# A nanobody against an archaeal uS10 domain

A methionine lies on an exposed strand of the target, a small ribosomal subunit protein uS10 domain-containing protein from a Thermoprotei archaeon. The starting nanobody runs its CDR2 loop along this strand, while CDR3 reaches a neighbouring helix. Every structure and binding outcome here is computed, not measured.

Target sequence: MIVIRIQSTVYEDMYTLCSEIADMCKKLGINVKGPIYLPTKVLVLKYRRRKKLKVYRCKMFIECNESEFRRLLKTIEIPKTIRMEITVTRASHRESTH

Starting nanobody: QVQLVESGGGLVQAGDSLRLSCAASGRISGIKNMAWFRQAPGKEREFVAAITLNGNIFYYADSVRGRFTISKDNAKNTVNLRMNSLKSEDTAIYYCAALKDSLTFFSVYEDDLWYWGQGTQVTVSS

In silico complex, binder last:
Amino acid sequence: MIVIRIQSTVYEDMYTLCSEIADMCKKLGINVKGPIYLPTKVLVLKYRRRKKLKVYRCKMFIECNESEFRRLLKTIEIPKTIRMEITVTRASHRESTH
Amino acid sequence: QVQLVESGGGLVQAGDSLRLSCAASGRISGIKNMAWFRQAPGKEREFVAAITLNGNIFYYADSVRGRFTISKDNAKNTVNLRMNSLKSEDTAIYYCAALKDSLTFFSVYEDDLWYWGQGTQVTVSS
């Protein structure tokens, strides 16, 4: 099980990347839940309080093994405006030839 | 070729915080990911966290997500692991690792693609 959290200050980059990941999961036969679009986060810049920065966020749940995940990452391009957090379940390590 | 030096380990109580640092030197071109692994006595080495060279993709084991934060200092070639809300289960030797060519870090036994530090001890008493 992998949880992917995507955020960006550029809405189109966040939305397009989330859509591309979901589409690729379908093509590869990988189960996906989401994209789930989260509330926009508003940041106030430290010494320029009249300037606000919107952070657009998305979350997805992906059921894949290590090989499928590696293939998924190789097929997508991640814009520099994207911050991505990936949470990995240890179950795949426990089931390996270890 | 690549030298990794961990620092910041120690003895703390449950609920405390620690910050580990890993300085990379030598022929660091071609390094794609920096990671932290840990090994408790009598257990296999396990993945903790990783960050890509560009610093925009972050990986966490489910057991540490929300408590640990991996970060990177581009100017110093240093990777940090800030560990909050420490538990006795977090007691281990923590190893810094560098992956040259692959994004794969779920498998502990791909040693041909990894460079390892000497480790730093973290002990969490209750």
């Amino acid at each position: 099980m992998i949880v992917i959290r995507i955020q960006s200050t550029v809405y189109e980059d966040m939305y397009t990347l989330c859509s591309e990941i979901a589409d690729m999961c379908k093509k590869l036969g990988i189960n996906v839940k989401g994209p789930i679009y989260l509330p926009t986060k508003v940041l106030v810049l430290k010494y320029r309080r009249r300037k606000k920065l919107k952070v657009y966020r998305c979350k997805m749940f992906i059921e894949c093994n290590e090989s499928e995940f590696r293939r998924l990452l190789k097929t997508i391009e991640i814009p520099k405006t994207i911050r991505m957090e990936i949470t990995v379940t240890r179950a795949s390590h426990r089931e390996s030839t270890h | 070729q690549v030298q990794l030096v961990e620092s910041g380990g120690g003895l703390v109580q449950a609920g405390d915080s620690l910050r580990l640092s890993c300085a990379a030197s030598g022929r660091i071109s071609g390094i794609k990911n920096m990671a932290w692994f840990r090994q408790a006595p009598g257990k296999e080495r396990e993945f903790v966290a990783a960050i890509t060279l560009n610093g925009n993709i972050f990986y966490y084991a489910d057991s540490v997500r929300g408590r640990f934060t991996i970060s990177k200092d581009n100017a110093k070639n240093t990777v940090n692991l800030r560990m909050n809300s420490l538990k006795s289960e977090d007691t281990a030797i923590y190893y810094c690792a560098a992956l040259k060519d692959s994004l794969t870090f779920f498998s502990v036994y791909e040693d041909d693609l990894w460079y390892w530090g000497q480790g730093t001890q973290v002990t969490v008493s209750s």

Numbering is sequential along each chain, without an antibody numbering scheme. Each variant is compared with the working design, the best so far.

## CDR2 along the target strand

The first variant is I57E+Y59F+Y109Q. Binder Ile57 rests on target Ile78 and Met84, Tyr59 on target Phe69 and Ile86, and Tyr109 has no steady partner. The predicted binding outlook is strongly negative. No reliable pose emerges, perhaps because glutamate brings charge to a hydrophobic patch.

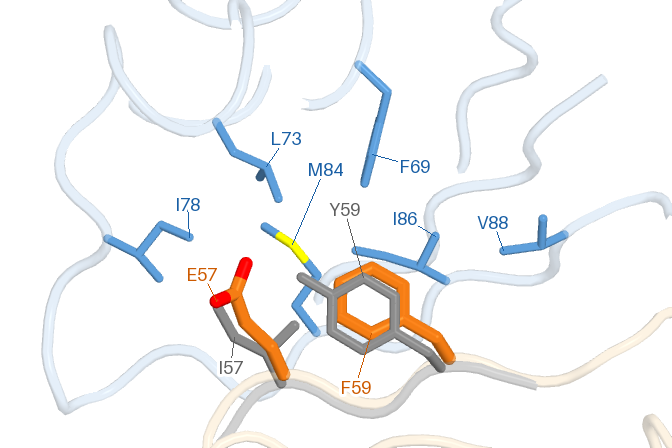
Y59F and I57E on the earlier pose near Phe69, Ile78, Met84 and Ile86, with old side chains gray, new ones orange and target residues blue. Here and below, any dashes link polar atoms that lie close in one sampled model; only those that persist from model to model count as bonds in the text.

Next comes N56D+I57V. Binder Asn56 hydrogen-bonds to the backbone of target Ile82 and pairs backbones with Met84, which Ile57 touches. What follows is a large predicted impairment. The complex is too uncertain to read, but aspartate lacks the amide donor that asparagine can offer a backbone carbonyl.

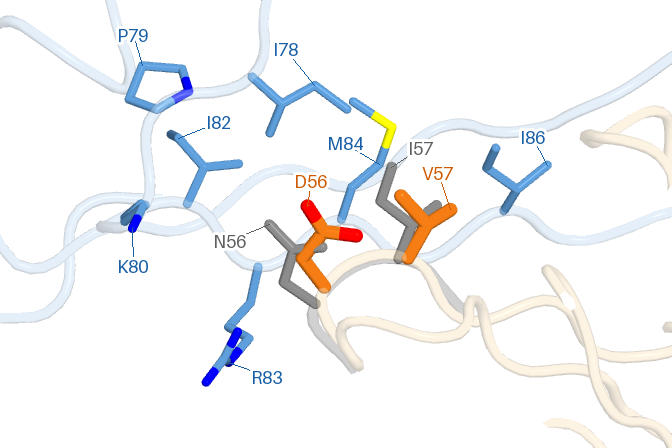
N56D and I57V near target Ile78, Ile82 and Met84.

I57F+Y59M alters both binder side chains covering target Ile78, Met84, Phe69 and Ile86. This variant likely ranks far below the working design, with no dependable pose. Both newcomers are hydrophobic, so shape may matter too.

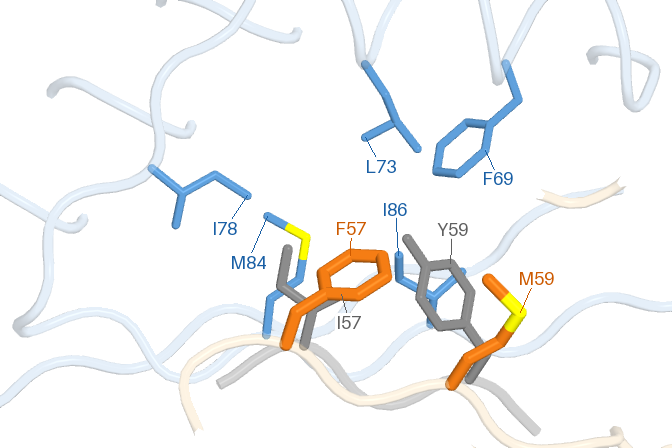
I57F and Y59M beside target Phe69, Ile78, Met84 and Ile86.

Y59D+S102Q+S107V replaces the ring on target Phe69 and Ile86, a serine without steady contacts, and a serine grazing target Glu66. Grafting it on greatly loosens the predicted grip. The model finds no convincing placement, and a carboxylate among hydrophobic residues is a plausible cause.

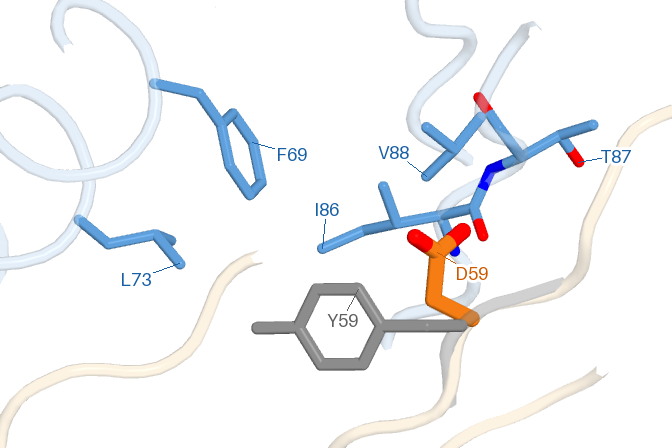
Y59D on the earlier pose near target Phe69 and Ile86.

In I57V+V108D+D112P, only Ile57 has steady partners beforehand, target Ile78 and Met84. The predicted outlook is positive, and this becomes the working design. Val57 keeps the Met84 contact, Asp108 brushes target Arg94, and Pro112 has no steady contact. Valine preserves a branched hydrophobic shape and proline may stiffen CDR3, but the credit cannot be divided.

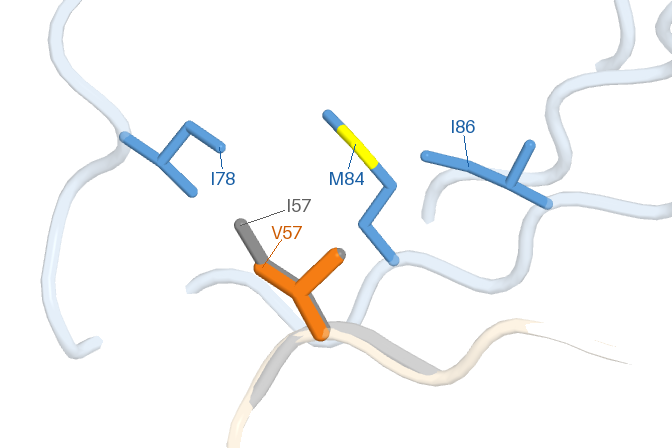
I57V beside target Ile78, Met84 and Ile86.

## The hydrophobic patch and the adjoining helix

V57E+S107L+D108E changes the valine on target Met84, a serine now hydrogen-bonded to target Glu66, and the aspartate near target Arg94. A severe impairment is predicted. No trustworthy pose remains, and glutamate at 57 is again a suspect.

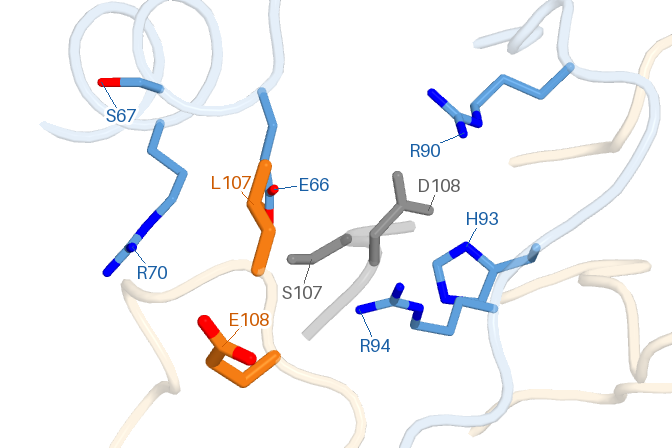
S107L and D108E on the earlier pose near target Glu66 and Arg94.

Before Y59S+F106I+S107D, binder Tyr59 covers target Phe69 and Ile86, Phe106 lies against target Glu66 and Phe69, and Ser107 bonds to Glu66. The variant is expected to rank far below the working design. Ser59 retains only Ile86, and Ile106 trades Phe69 for target Val88. Asp107 forms a salt bridge with target Arg70 but sits near the like-charged Glu66. The pose shifts, and binder Tyr60 and Asp62 lose their backbone bonds to Val88, losses that probably outweigh the new contacts.

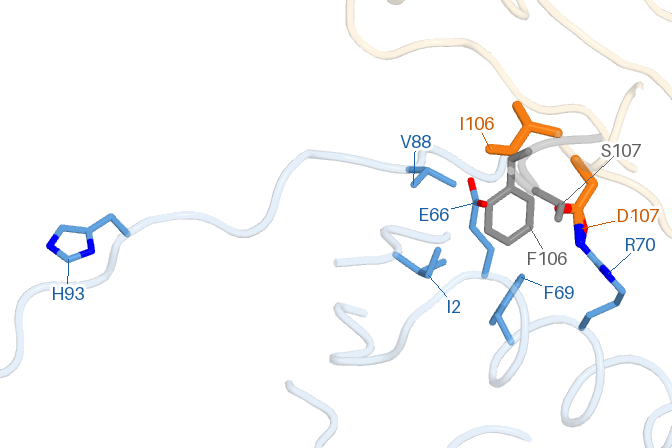
F106I and S107D near target Glu66, Phe69, Arg70 and Val88.

Y59L+D111T replaces the same tyrosine on target Phe69 and Ile86, plus an aspartate with no steady partner. The predicted grip is essentially unchanged, and the working design stays. Leu59 holds Ile86 without Phe69, Thr111 makes no steady contact, and binder Arg65 gains a hydrogen bond to target Thr87. A sizeable aliphatic side chain apparently can serve at 59.

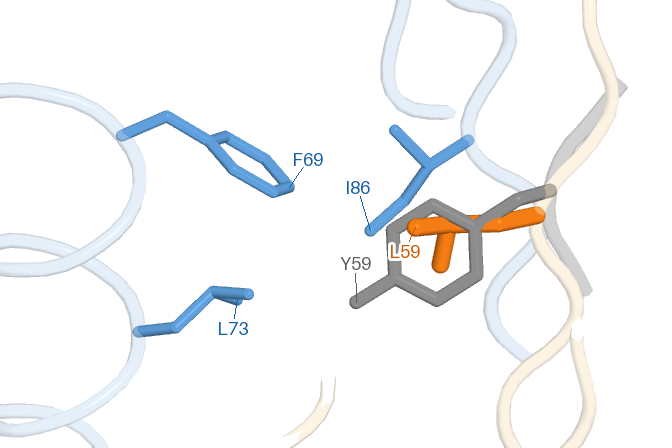
Y59L beside target Phe69, Leu73 and Ile86.

V57W+T104Y enlarges the valine on target Met84 and a threonine skimming target Glu66. The computed outlook is strongly negative, and no pose is credible. Either ring could crowd the interface.

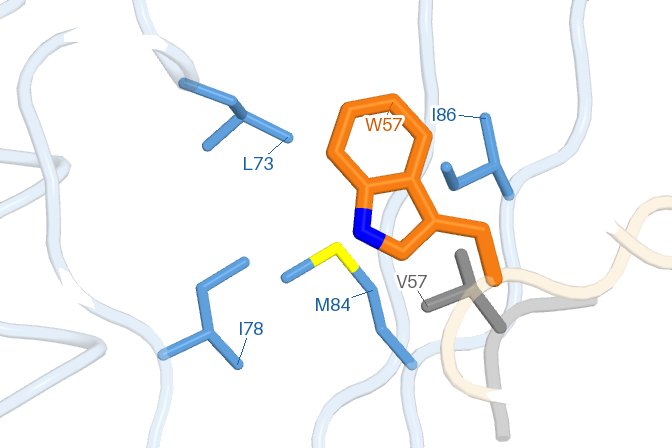
V57W near target Leu73, Ile78, Met84 and Ile86.

V57A+Y59L trims the side chains on target Met84 and on Phe69 and Ile86. A large predicted impairment follows. In a shifted pose, Leu59 reaches both of tyrosine's partners, but Ala57 only grazes target Ile78 and Met84. Since Leu59 is tolerated alongside D111T, the likelier problem is that alanine underfills the patch.

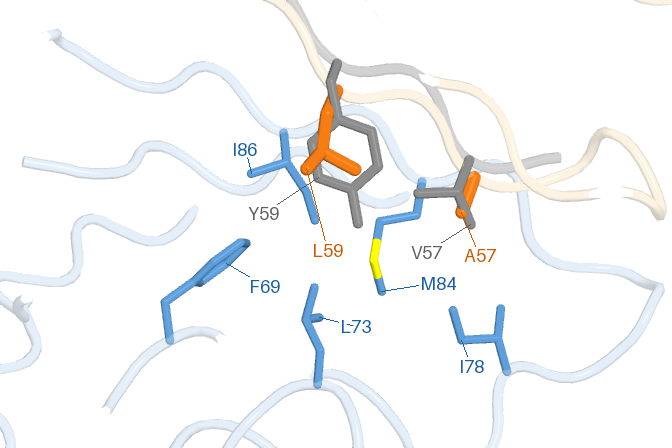
Y59L and V57A near target Phe69, Ile78, Met84 and Ile86.

## The CDR2 turn and its neighbours

N56D+D108I removes the aspartate brushing target Arg94 and the asparagine bonded to the backbones of target Pro79, Ile82 and Met84. It likely ranks far below the working design. The pose moves and Ile108 finds no steady partner. Asp56 lies against target Arg83 and keeps the Met84 pairing, but loses the Pro79 and Ile82 bonds. Nearby positive charge does not seem to compensate.

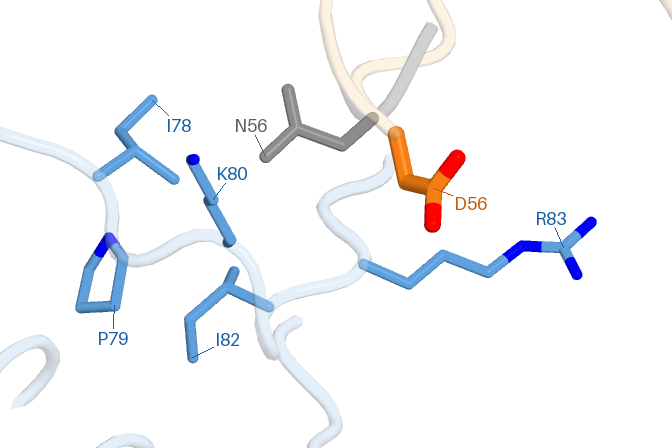
N56D near target Pro79, Lys80, Ile82 and Arg83.

In Y59G+Y109L+W114Y, only Tyr59 starts with steady contacts, to target Phe69 and Ile86. These replacements sharply weaken the modelled grip and leave no reliable pose. Glycine would uncover the patch and make the strand more flexible, though the CDR3 changes may contribute.

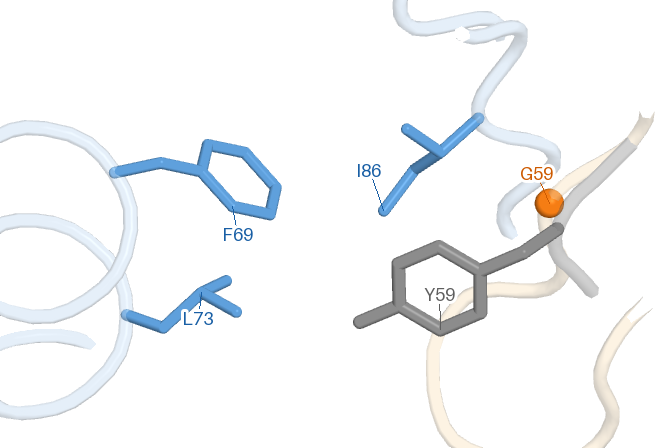
Y59G on the earlier pose near target Phe69, Leu73 and Ile86.

G55L+S107A replaces a glycine lacking steady contacts and the serine bonded to target Glu66. The predicted outlook is positive, and this becomes the working design. Leu55 lightly touches target Ile78, while Ala107 has no steady partner. The pose shifts, and binder Asn56 exchanges its bonds to target Pro79 and Ile82 for packing on Arg83. These contacts do not readily explain the gain, which may come from the overall reseating.

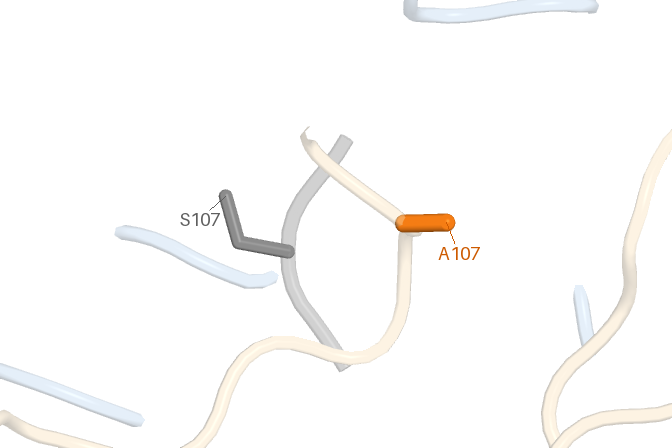
S107A, with the old binder laid onto the new pose and no target residue close enough to draw.

N56L+F58T+Y59D rewrites much of the binder's strand. Asn56 and Phe58 lean on target Arg83 and pair backbones with Met84, Phe58 also pairs with target Ile86, and Tyr59 covers Ile86 and Phe69. The expected result is severe impairment, without a dependable pose. Losing both rings and adding charge probably undermines the packing.

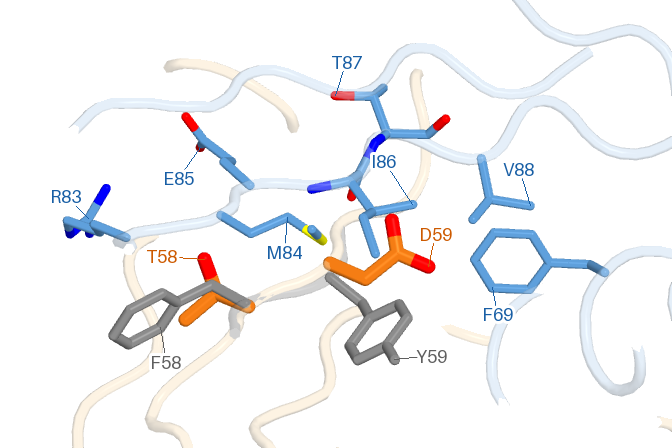
Y59D and F58T on the earlier pose near target Phe69, Arg83, Met84 and Ile86.

N56D+F105I changes that asparagine and a phenylalanine that rests on target Phe69 and Val88 while its backbone bonds to target Glu66. The variant likely ranks below the working design. Asp56 keeps the Arg83 and Met84 contacts. Ile105 keeps the packing but loses the Glu66 bond, which may account for the drop, although Asp56 also appears in earlier setbacks.

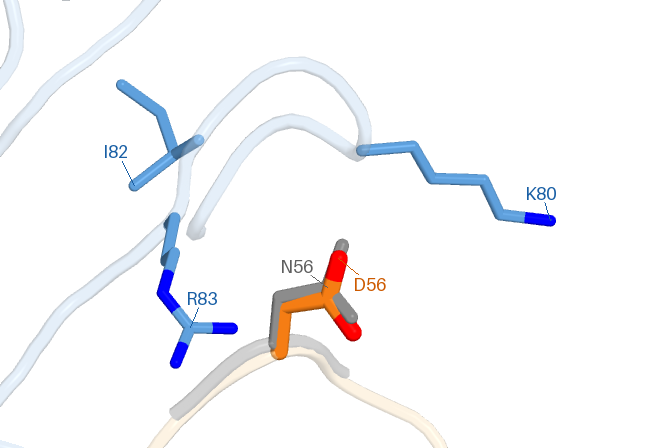
N56D near target Lys80, Ile82 and Arg83.

## CDR3 against the helix

Before L103Y+T104Y, binder Leu103 grazes target Arg70, while Thr104 sits against Arg70 and hydrogen-bonds to target Glu66. Grafting on the tyrosines loosens the predicted grip. Neither makes steady contact, suggesting that a compact hydroxyl side chain suits position 104 better.

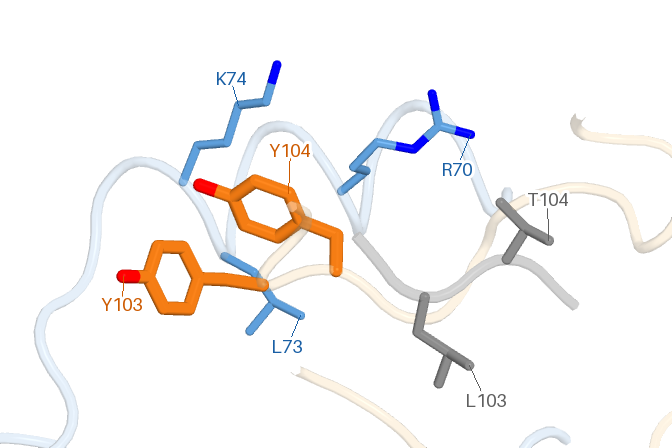
L103Y and T104Y, with the old binder laid onto the new pose, near target Arg70, Leu73 and Lys74.

S102D+F106K replaces a serine against target Arg70 and a phenylalanine against target Glu66 and Arg90. The predicted outlook is neutral, so neither is kept. Asp102 forms a salt bridge with target Lys74, while Lys106 only brushes Glu66. The new ion pair may offset the lost packing.

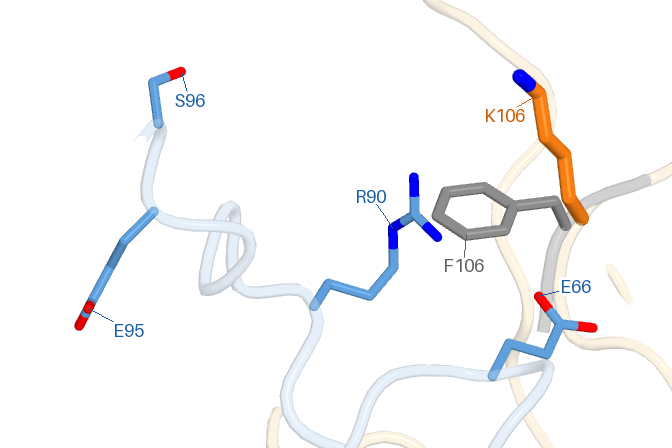
F106K near target Glu66 and Arg90.

## What the target wants

The best design overall carries G55L+I57V+S107A+V108D+D112P. It is predicted to bind far better than the starting nanobody, with a confidently modelled interface.

Final nanobody: QVQLVESGGGLVQAGDSLRLSCAASGRISGIKNMAWFRQAPGKEREFVAAITLNLNVFYYADSVRGRFTISKDNAKNTVNLRMNSLKSEDTAIYYCAALKDSLTFFADYEDPLWYWGQGTQVTVSS

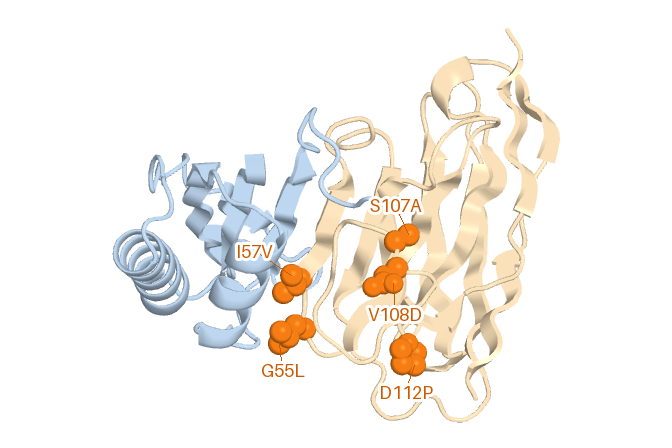
The final complex, with the target pale blue, the binder pale orange and side chains that differ from the start as orange spheres.

The predictions favor a binder that pairs with the target's exposed strand. Binder Asn56, Phe58, Tyr60 and Asp62 make backbone bonds along target Met84, Ile86 and Val88, while their side chains lie across target Arg83, Glu85, Thr87 and Thr89.

Beside this pairing, the target's hydrophobic patch appears to need a close fit. Binder position 57 favors valine or isoleucine against target Ile78 and Met84. Position 59 favors tyrosine over target Phe69 and Ile86, with leucine tolerated. At the helix, the favored arrangement has binder Thr104 bonding to target Glu66, and Phe105 covering target Phe69 and Val88.

The predictions argue against aspartate at binder position 56, charged or very small residues at 57 and 59, and large rings at 57 or 104, although each is tested only alongside other replacements. They also give little reason to trade hydrophobic packing or backbone pairing for a new salt bridge.